Tuning an antibody Fv against a cyanobacterial glutaredoxin family protein

The target was a glutaredoxin family protein from Cyanophyceae, possibly just one domain of it.

Target sequence: MKQIIFYTKPGCHLCEGLAEKLAQVTQVEFQLEMRDITTNPQWFTRYQYEIPVLCLLENGQEKELPRFPPRMAVAKLEEKLAGYLA

Starting Fv: VH: QVQLVQSGAEVKKPGASVKVSCKASGYTFTKSSMHWVRQAPGQGLEWMGTIYIYAGITNYAQKFQGRVSMTRDTSTSTVYMELSSLRYEDTAVYYCAREDNDDDDEDAEYPRAYADYWGQGTLVTVSS VL: QSVLTQPASVSGSPGQSITISCTGTSSNIGGNNYVSWYQQHPGKAPKLMIYEVSKRPSGVSSRFSGSKSGNTASLTISGLQAEDEADYYCFSLAKYSKFVFGGGTKLTVL

The predicted pose of the binder on its target:
Amino acid sequence: MKQIIFYTKPGCHLCEGLAEKLAQVTQVEFQLEMRDITTNPQWFTRYQYEIPVLCLLENGQEKELPRFPPRMAVAKLEEKLAGYLA
Amino acid sequence: QVQLVQSGAEVKKPGASVKVSCKASGYTFTKSSMHWVRQAPGQGLEWMGTIYIYAGITNYAQKFQGRVSMTRDTSTSTVYMELSSLRYEDTAVYYCAREDNDDDDEDAEYPRAYADYWGQGTLVTVSS
Amino acid sequence: QSVLTQPASVSGSPGQSITISCTGTSSNIGGNNYVSWYQQHPGKAPKLMIYEVSKRPSGVSSRFSGSKSGNTASLTISGLQAEDEADYYCFSLAKYSKFVFGGGTKLTVL
């Protein structure tokens, strides 16, 4: 099963919207690890102005996925995610 | 009314340290970051670093790494900037400047990487 | 990271439009939309005029506008007035959540 890291922080509206869409994905299987960047200075420094950020974790390596437009429909998100995780 | 009030002017000798305070009022202190910016006489603005108030996370310009320390006290809504091993070229006006992180304001879906309210400035003179 | 490049000075007559440029790299202006502009009158603290390339804070005149193309951001002041005479600085997010100012531009109204 593929592992996805989700870099987020409290109060990030775009992060909340993406999380809601990811929760509706049913055609692609993956594990989601939520990382609150305010708890780790390295994550905060790297991502504070870029969240939400999704990374595919493979063999101990993180690969940032392309950004999803905020208004992308869940079906389209699911299609793109299937491609990235293939 | 957002207000940032800084401590008064200081005269220091080379090799000393200075600690400038910036007291905030009129907004939710923990929903912000504070930039420190300096301006040498007749020169432009120079970014020194930022402290994210909620978690106390700091990020310093490489030039000041190892000499600058930024802290905050949430009980007094005050930010501090300490610059050590002072040199003649550290003579400048030092400003605190707010980055608002409050998502209740307008359309604040993203962090606003800016400096919307500024303190009055603190002159630090380094002389022998 | 290096100082963003601004012209040292620009001038214009009352009623004209002027543009101040701010050139960086793909690591700052070219790489994100976190670009802001500050006006500073002599002896005063800077004042935010434009943020996120083109947005105006409440209370800033619509005569001030901002834009960006590639690695260059621009501040445009239309209907130039005597009180616009000041120093202007651009400010950009850079890599690793660091920030950089431009060298500043002195605007003279003739």
């Amino acid at each position: 099963m593929k592992q996805i890291i989700f870099y987020t922080k409290p109060g990030c509206h775009l992060c909340e919207g993406l999380a809601e869409k990811l929760a509706q994905v049913t055609q692609v299987e993956f594990q989601l690890e939520m990382r609150d960047i305010t708890t780790n200075p390295q994550w905060f420094t790297r991502y504070q102005y870029e969240i939400p950020v999704l990374c595919l974790l493979e063999n101990g390596q993180e690969k940032e996925l392309p950004r999803f437009p905020p208004r992308m429909a869940v079906a389209k998100l699911e299609e793109k995610l299937a491609g990235y995780l293939a | 009314q957002v207000q940032l009030v800084q401590s008064g002017a200081e005269v220091k000798k080379p090799g000393a340290s200075v600690k400038v305070s910036c007291k905030a009022s009129g907004y939710t202190f923990t929903k912000s970051s504070m930039h420190w910016v300096r301006q040498a006489p007749g020169q432009g603005l120079e970014w020194m670093g930022t402290i994210y108030i909620y978690a106390g996370i700091t990020n310093y310009a490489q030039k000041f790494q190892g000499r600058v320390s930024m802290t905050r006290d949430t009980s007094t809504s005050t930010v501090y900037m300490e610059l050590s091993s002072l040199r003649y070229e550290d003579t400048a006006v030092y400003y605190c400047a707010r980055e608002d992180n409050d998502d209740d304001d307008e359309d604040a879906e993203y962090p606003r990487a800016y400096a919307d309210y500024w303190g009055q400035g603190t002159l630090v003179t380094v002389s022998s | 990271q290096s100082v963003l490049t601004q012209p040292a000075s620009v001038s214009g007559s009352p009623g004209q439009s002027i543009t101040i440029s701010c050139t960086g790299t793909s690591s700052n202006i070219g790489g994100n939309n976190y670009v802001s502009w500050y006006q500073q009158h002599p002896g005063k603290a800077p004042k935010l005029m434009i943020y996120e390339v083109s947005k105006r804070p409440s209370g800033v005149s619509s005569r001030f506008s901002g834009s960006k193309s590639g690695n260059t951001a621009s501040l445009t002041i239309s209907g130039l007035q005597a009180e616009d005479e000041a120093d202007y600085y651009c400010f950009s997010l850079a890599k690793y959540s660091k920030f950089v100012f431009g060298g500043g531009t002195k605007l003279t109204v003739l």

The site on the target combined helix residues (His13, Leu14, Thr38, Phe44, Thr45) with loop residues (Lys9, Pro10, Cys12, Gln48 through Ile51, Arg67, Pro70, Arg71). Below, antibody residues are marked heavy or light and numbered sequentially along each chain, and unmarked residues are the target's. All structures and binding effects here were computed, not measured. Each step was built on the baseline, meaning the best design so far.

Step 1. Heavy alanine 108 to serine and heavy glutamate 109 to serine were tried together in CDR-H3. The alanine had grazed His13, and the glutamate had packed on Leu14. Upon mutation, the modeled complex formed about as readily, so the baseline stayed. Heavy Ser108 had no steady contact and heavy Ser109 only brushed Leu14, suggesting that the original contacts contributed little in this pose.

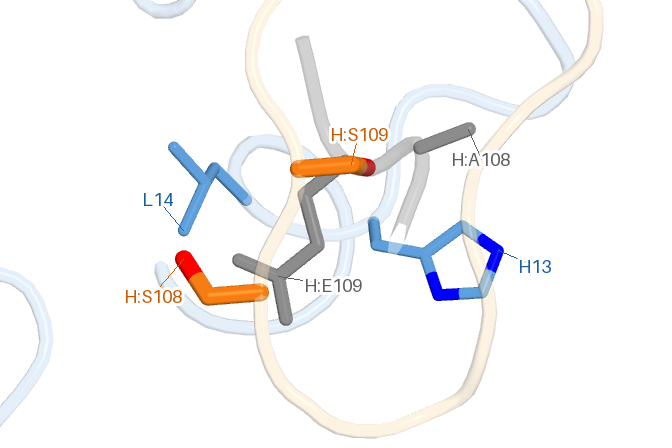
Heavy alanine 108 to serine and glutamate 109 to serine near His13 and Leu14, with old side chains gray, new ones orange and target residues blue. Dashes in these pictures mark polar contacts in a single prediction; the discussion ignores those that don't recur across predictions.

Step 2. Heavy alanine 108 to serine was paired with heavy tyrosine 110 to arginine, replacing a ring that lay against Leu14. The pair seemed to leave predicted affinity intact and was not kept. The serine still grazed His13, while the arginine hardly reached Leu14, so that aromatic packing looked dispensable.

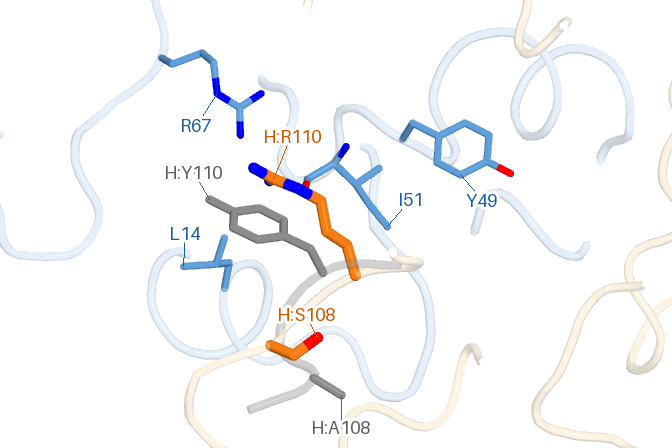
Heavy tyrosine 110 to arginine and alanine 108 to serine, with Leu14, Tyr49, Ile51 and Arg67.

Step 3. Heavy tyrosine 110 to lysine came with light serine 97 to valine. The tyrosine had touched Leu14, while the CDR-L3 serine had hydrogen-bonded to the Thr45 backbone and packed against Thr45, Gln48 and Tyr49. The model suggested that the pair severely hindered recognition, and it was dropped. No reliable pose emerged. Since heavy 110 had tolerated arginine, the likelier culprit was valine, which is branched and has no hydroxyl to bond with, but it was not tested alone.

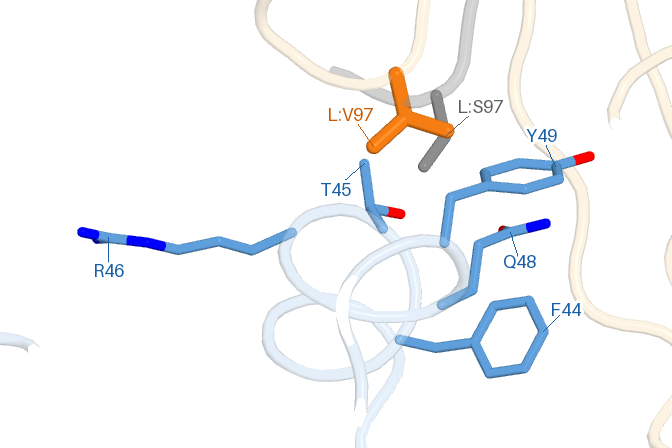
Light serine 97 to valine beside Phe44, Thr45, Gln48 and Tyr49.

Step 4. Heavy asparagine 59 to arginine changed a CDR-H2 residue that only skimmed Thr45. Given this mutation, the model expected greatly diminished binding, and the baseline stood. The complex could not be placed with confidence, so no contacts explain the loss. A long, charged side chain may simply not have fitted there.

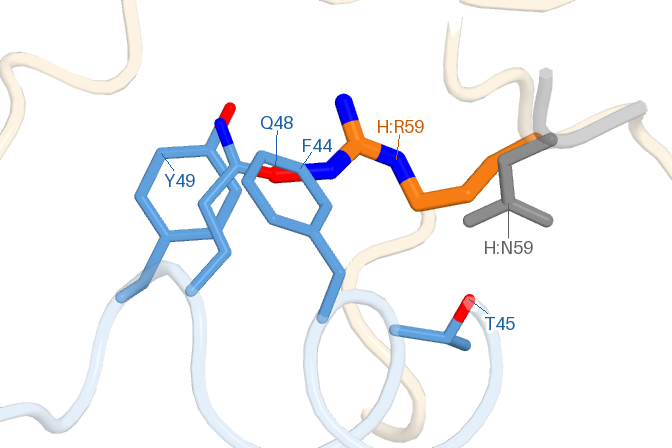
Heavy asparagine 59 to arginine near Phe44, Thr45, Gln48 and Tyr49.

Step 5. Heavy tyrosine 52 to tryptophan enlarged a CDR-H2 ring that rested on Thr38 and Phe44. When it was modeled, the complex was destabilized, and the tyrosine was retained. Tryptophan kept Phe44 but lost Thr38, as did heavy Ile57, and light Ser97 came off Gln48. Heavy Asn59 gained packing on Thr45 and heavy Asp103 a salt bridge with Lys9, but these apparently did not make up for the larger ring unsettling its neighbors.

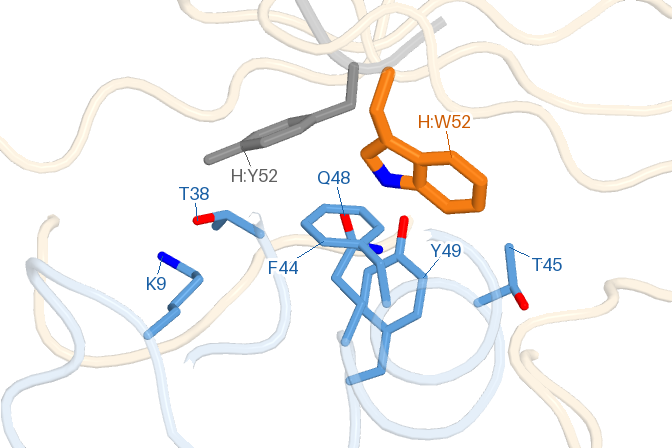
Heavy tyrosine 52 to tryptophan, with Lys9, Thr38, Phe44 and Tyr49.

Step 6. Heavy glutamate 109 to aspartate and heavy tyrosine 110 to arginine replaced adjacent residues that both packed on Leu14. Predicted affinity stood about level with the baseline, which was unchanged. The aspartate merely grazed Leu14, the arginine had no steady contact, and heavy Asp103 formed a salt bridge with Lys9. Again, the original Leu14 packing seemed to matter little.

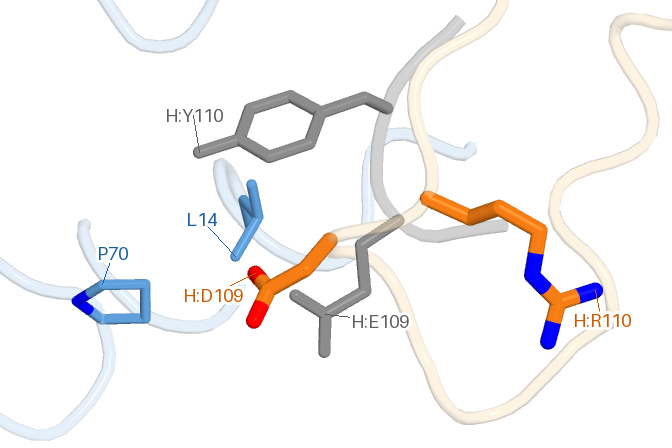
Heavy glutamate 109 to aspartate and tyrosine 110 to arginine near Leu14 and Pro70, with the old binder laid onto the new pose.

Step 7. Heavy glutamine's acidic counterpart sat at position 99 in CDR-H3, hydrogen-bonding to and packing on Tyr49, and the mutation was heavy glutamate 99 to glutamine. Upon this swap, the modeled complex formed more readily, and it became the baseline. Glutamine kept both interactions, and the pose shifted. Heavy Tyr52 reached Lys9, heavy Asn59 hydrogen-bonded to Gln48, and heavy Glu106 formed a salt bridge with Arg71, while heavy Ile57 left Pro41. A neutral amide probably held Tyr49 without the cost of partly burying a charge.

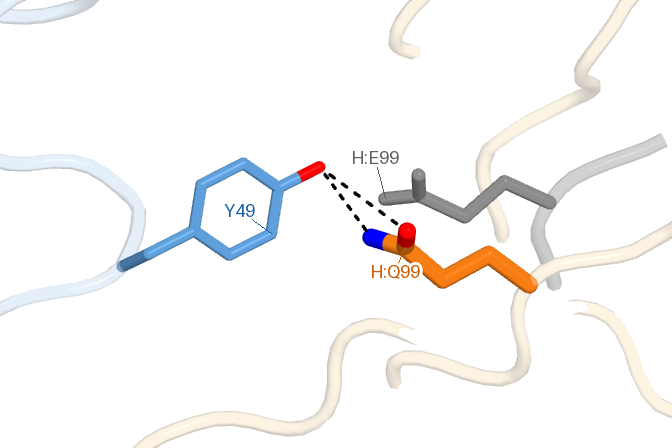
Heavy glutamate 99 to glutamine against Tyr49.

Step 8. Heavy glutamate 109 to arginine reversed the charge of a residue that now packed on Pro70 and made a backbone hydrogen bond with Arg67. It seemed to diminish predicted affinity and was discarded. The arginine found no steady partner, and the pose moved again. Heavy Ile57 regained Pro41 and heavy Asp103 made a backbone hydrogen bond with His13, but step 7's new contacts with Lys9, Gln48 and Arg71 vanished. Serine and aspartate had been tolerated in the earlier pose, so repulsion from Arg67 and Arg71 was a plausible cause.

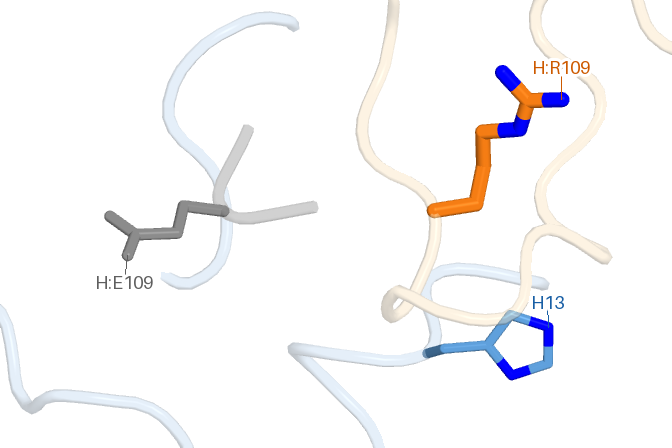
Heavy glutamate 109 to arginine near His13, with the old binder laid onto the new pose.

Step 9. Heavy alanine 55 to leucine added bulk to a CDR-H2 position that had just brushed Thr38. The model suggested that this hindered recognition, so alanine stayed. Leucine did pack on Thr38, but heavy Tyr52 and heavy Ile57 both lost that residue, and the tyrosine also lost Lys9. The new contact apparently came at the expense of better ones.

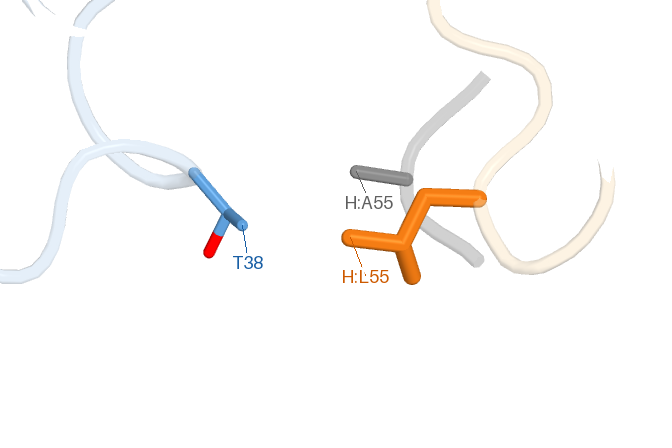
Heavy alanine 55 to leucine beside Thr38.

Step 10. Heavy lysine 31 to serine, heavy aspartate 103 to glutamate and light tyrosine 96 to aspartate went in together. The CDR-H1 lysine had no steady contact, the CDR-H3 aspartate grazed His13 and Leu14, and the CDR-L3 tyrosine packed on Thr45. Given this set, the model expected improved binding, and all were carried forward. Heavy Glu103 packed on Leu14, heavy Ser31 remained out of contact, light Asp96 only skimmed Thr45, and heavy Asn59 lost its bond to Gln48. Glutamate's extra reach may have helped, as may the more negative overall charge, but no mutation was isolated.

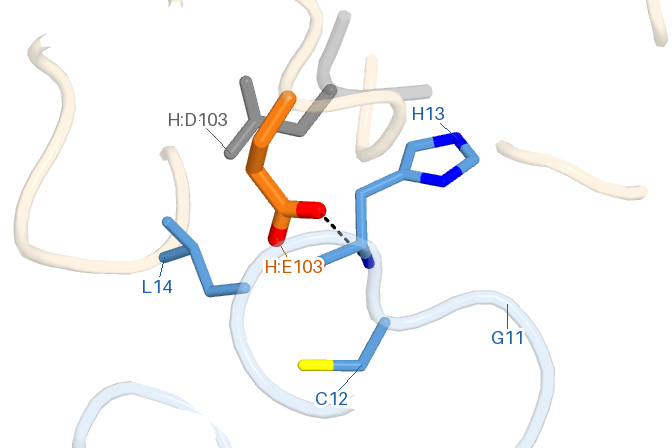
Heavy aspartate 103 to glutamate, with Gly11, Cys12, His13 and Leu14.

Step 11. Heavy tyrosine 52 to phenylalanine was combined with heavy aspartate 107 to threonine. The ring had packed on Lys9, Thr38 and Phe44, and the CDR-H3 aspartate had formed a salt bridge with Arg71. When the pair was modeled, the complex was destabilized, and neither was kept. Phenylalanine preserved the ring's contacts, but threonine hardly touched Arg71, and heavy Tyr54 came off Pro10. The lost salt bridge was the most obvious explanation, though the missing tyrosine hydroxyl could also have mattered.

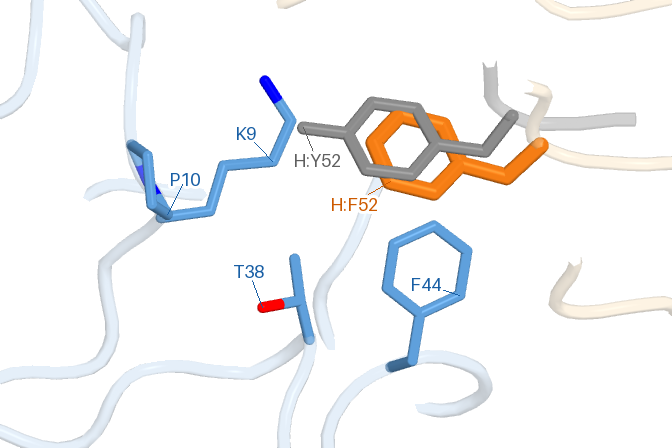
Heavy tyrosine 52 to phenylalanine, with Lys9, Pro10, Thr38 and Phe44.

Step 12. Heavy isoleucine 57 to aspartate changed a CDR-H2 side chain that lay against Thr38 and Phe44. Predicted affinity fell far below the baseline, so isoleucine remained. The model found no trustworthy pose. Presumably a short carboxylate could not cover this largely nonpolar patch and was costly to strip of water.

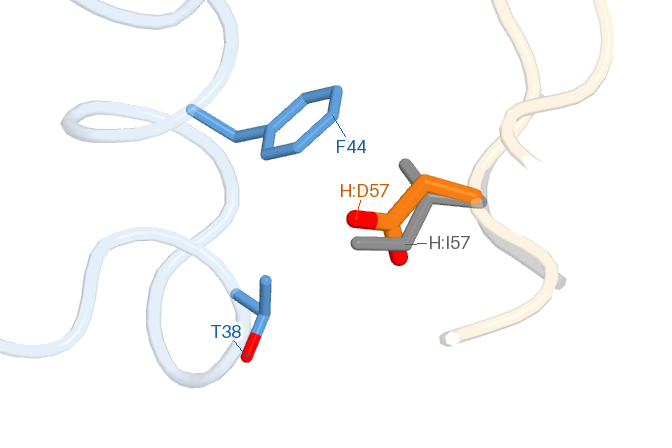
Heavy isoleucine 57 to aspartate near Thr38 and Phe44, with the variant laid onto the earlier design's pose.

Step 13. Heavy arginine 112 to lysine was paired with light tyrosine 34 to arginine. The CDR-H3 arginine had grazed Tyr49, while the CDR-L1 tyrosine had packed on it and hydrogen-bonded to its backbone. Upon mutation, the modeled complex formed more readily, giving a new baseline. Light Arg34 kept the backbone bond and added a salt bridge with Glu50, while heavy Lys112 stayed marginal. Heavy Glu103 also bonded to the Leu14 backbone, and light Asp96 settled on Thr45. The new charge pair was the likely benefit, although the mutations were not separated.

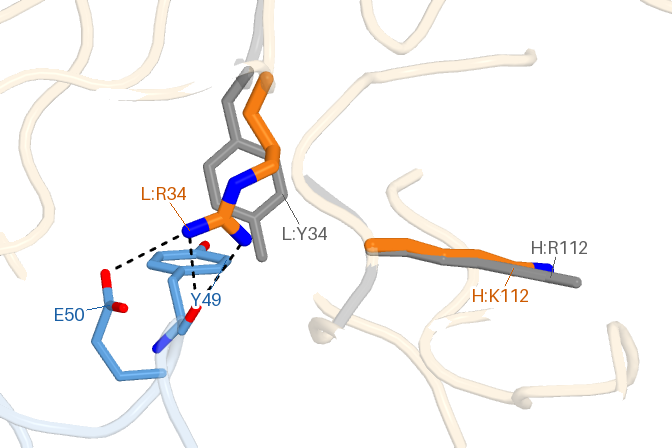
Light tyrosine 34 to arginine and heavy arginine 112 to lysine, with Tyr49 and Glu50.

Step 14. Heavy alanine 113 to leucine enlarged a CDR-H3 residue packed against Tyr49. It seemed to diminish predicted affinity sharply and was rejected. Leucine still packed on Tyr49, so the contacts did not explain the drop. Crowding in the pocket around that ring was one possibility.

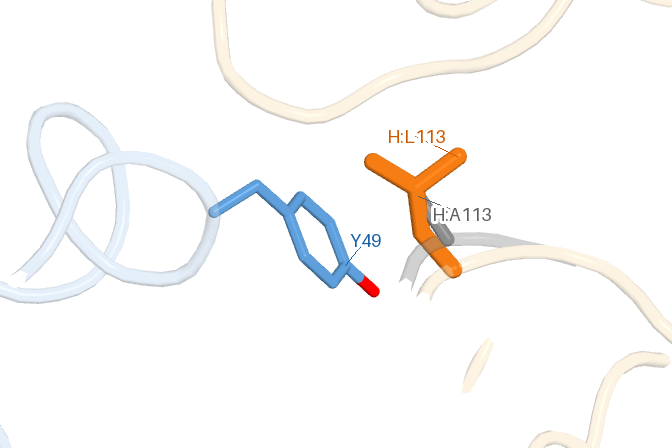
Heavy alanine 113 to leucine against Tyr49.

Step 15. Light arginine 34 to lysine kept the charge on the residue bridging the Tyr49 backbone and Glu50. The model suggested that it hindered recognition, and arginine stayed. Lysine retained both interactions and even packed on Tyr49, but heavy Glu103 lost its bond to the Leu14 backbone. Charge alone seemed insufficient, perhaps because arginine's broad guanidinium group held both partners in a better geometry.

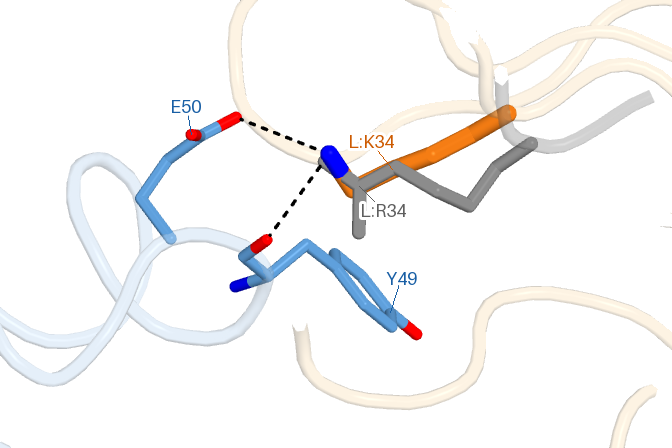
Light arginine 34 to lysine, with Tyr49 and Glu50.

Step 16. Heavy glutamine 99 to methionine, heavy lysine 112 to valine and light arginine 34 to glutamine were combined. These residues had, respectively, hydrogen-bonded to Tyr49, grazed it, and linked its backbone with Glu50. Given these mutations, the model expected diminished binding, and the baseline held. Methionine packed on Tyr49 without a hydrogen bond, valine remained marginal, and light Gln34 had no steady contact. Heavy Glu103 again lost its bond to Leu14. Weaker polar anchoring probably mattered, but the blame could not be divided.

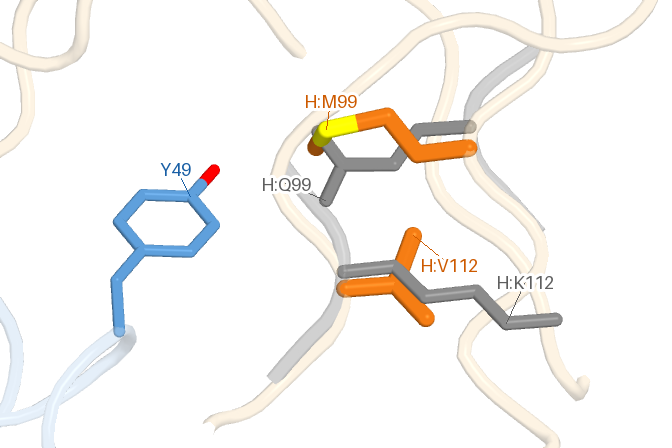
Heavy glutamine 99 to methionine and lysine 112 to valine around Tyr49.

Step 17. Heavy tyrosine 52 to tryptophan came with heavy tyrosine 110 to asparagine and light aspartate 96 to serine. The old residues had packed, respectively, on Lys9 and Phe44, on Arg67, and on Thr45. When the set was modeled, the complex was strongly destabilized, and none was kept. Tryptophan traded Lys9 for Thr38, asparagine only brushed His13, Leu14 and Ile51, and serine skimmed Thr45. Heavy Pro111 gained Gln48, but heavy Tyr54 lost Pro10, heavy Ile57 lost Thr38, and heavy Glu103 lost its bond to Leu14. Tryptophan had been unfavorable alone in step 5, so it probably contributed.

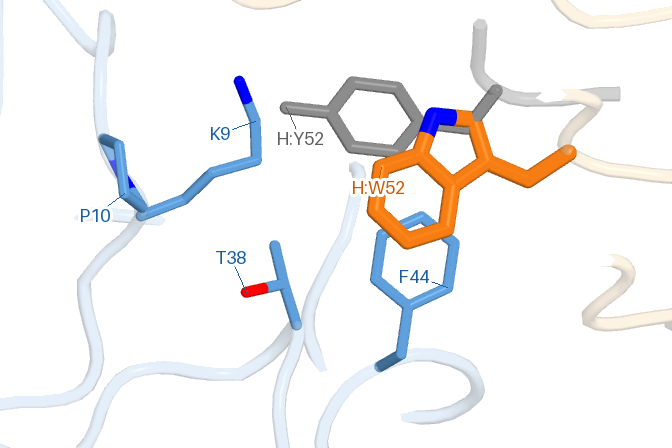
Heavy tyrosine 52 to tryptophan, with Lys9, Pro10, Thr38 and Phe44.

The best design overall came from step 13. It carried heavy Ser31, Gln99, Glu103 and Lys112 with light Arg34 and Asp96, and it was predicted to bind far better than the start, with a confidently modeled interface.

Final Fv: VH: QVQLVQSGAEVKKPGASVKVSCKASGYTFTSSSMHWVRQAPGQGLEWMGTIYIYAGITNYAQKFQGRVSMTRDTSTSTVYMELSSLRYEDTAVYYCARQDNDEDDEDAEYPKAYADYWGQGTLVTVSS VL: QSVLTQPASVSGSPGQSITISCTGTSSNIGGNNRVSWYQQHPGKAPKLMIYEVSKRPSGVSSRFSGSKSGNTASLTISGLQAEDEADYYCFSLAKDSKFVFGGGTKLTVL

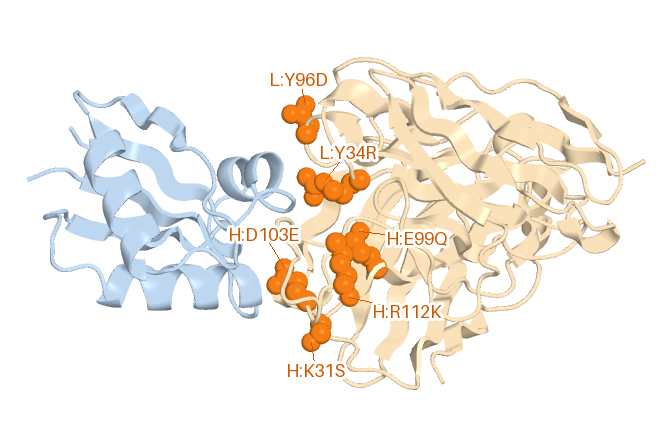
The whole final complex, with the target pale blue, the binder pale orange and the side chains that differ from the start as orange spheres.

For this target, the predictions favored a snug pocket around Tyr49, lined by heavy Pro111, a small heavy Ala113, and light Leu93 and Phe99, with a neutral hydrogen-bonding amide at heavy 99. Next to it, they favored arginine at light 34 for Glu50 and the Tyr49 backbone, and probably serine at light 97 for the Thr45 backbone. The Thr38 and Phe44 patch suited heavy Tyr52 and a nonpolar heavy Ile57. Acidic CDR-H3 residues served the rest of the site, with heavy Glu106 and Asp107 pairing with Arg71 and heavy Glu103 reaching the His13 and Leu14 backbone.

The predictions argued against extra bulk at heavy 52, 55 and 113, aspartate at heavy 57, arginine at heavy 59 or 109, and lysine as a stand-in for light Arg34.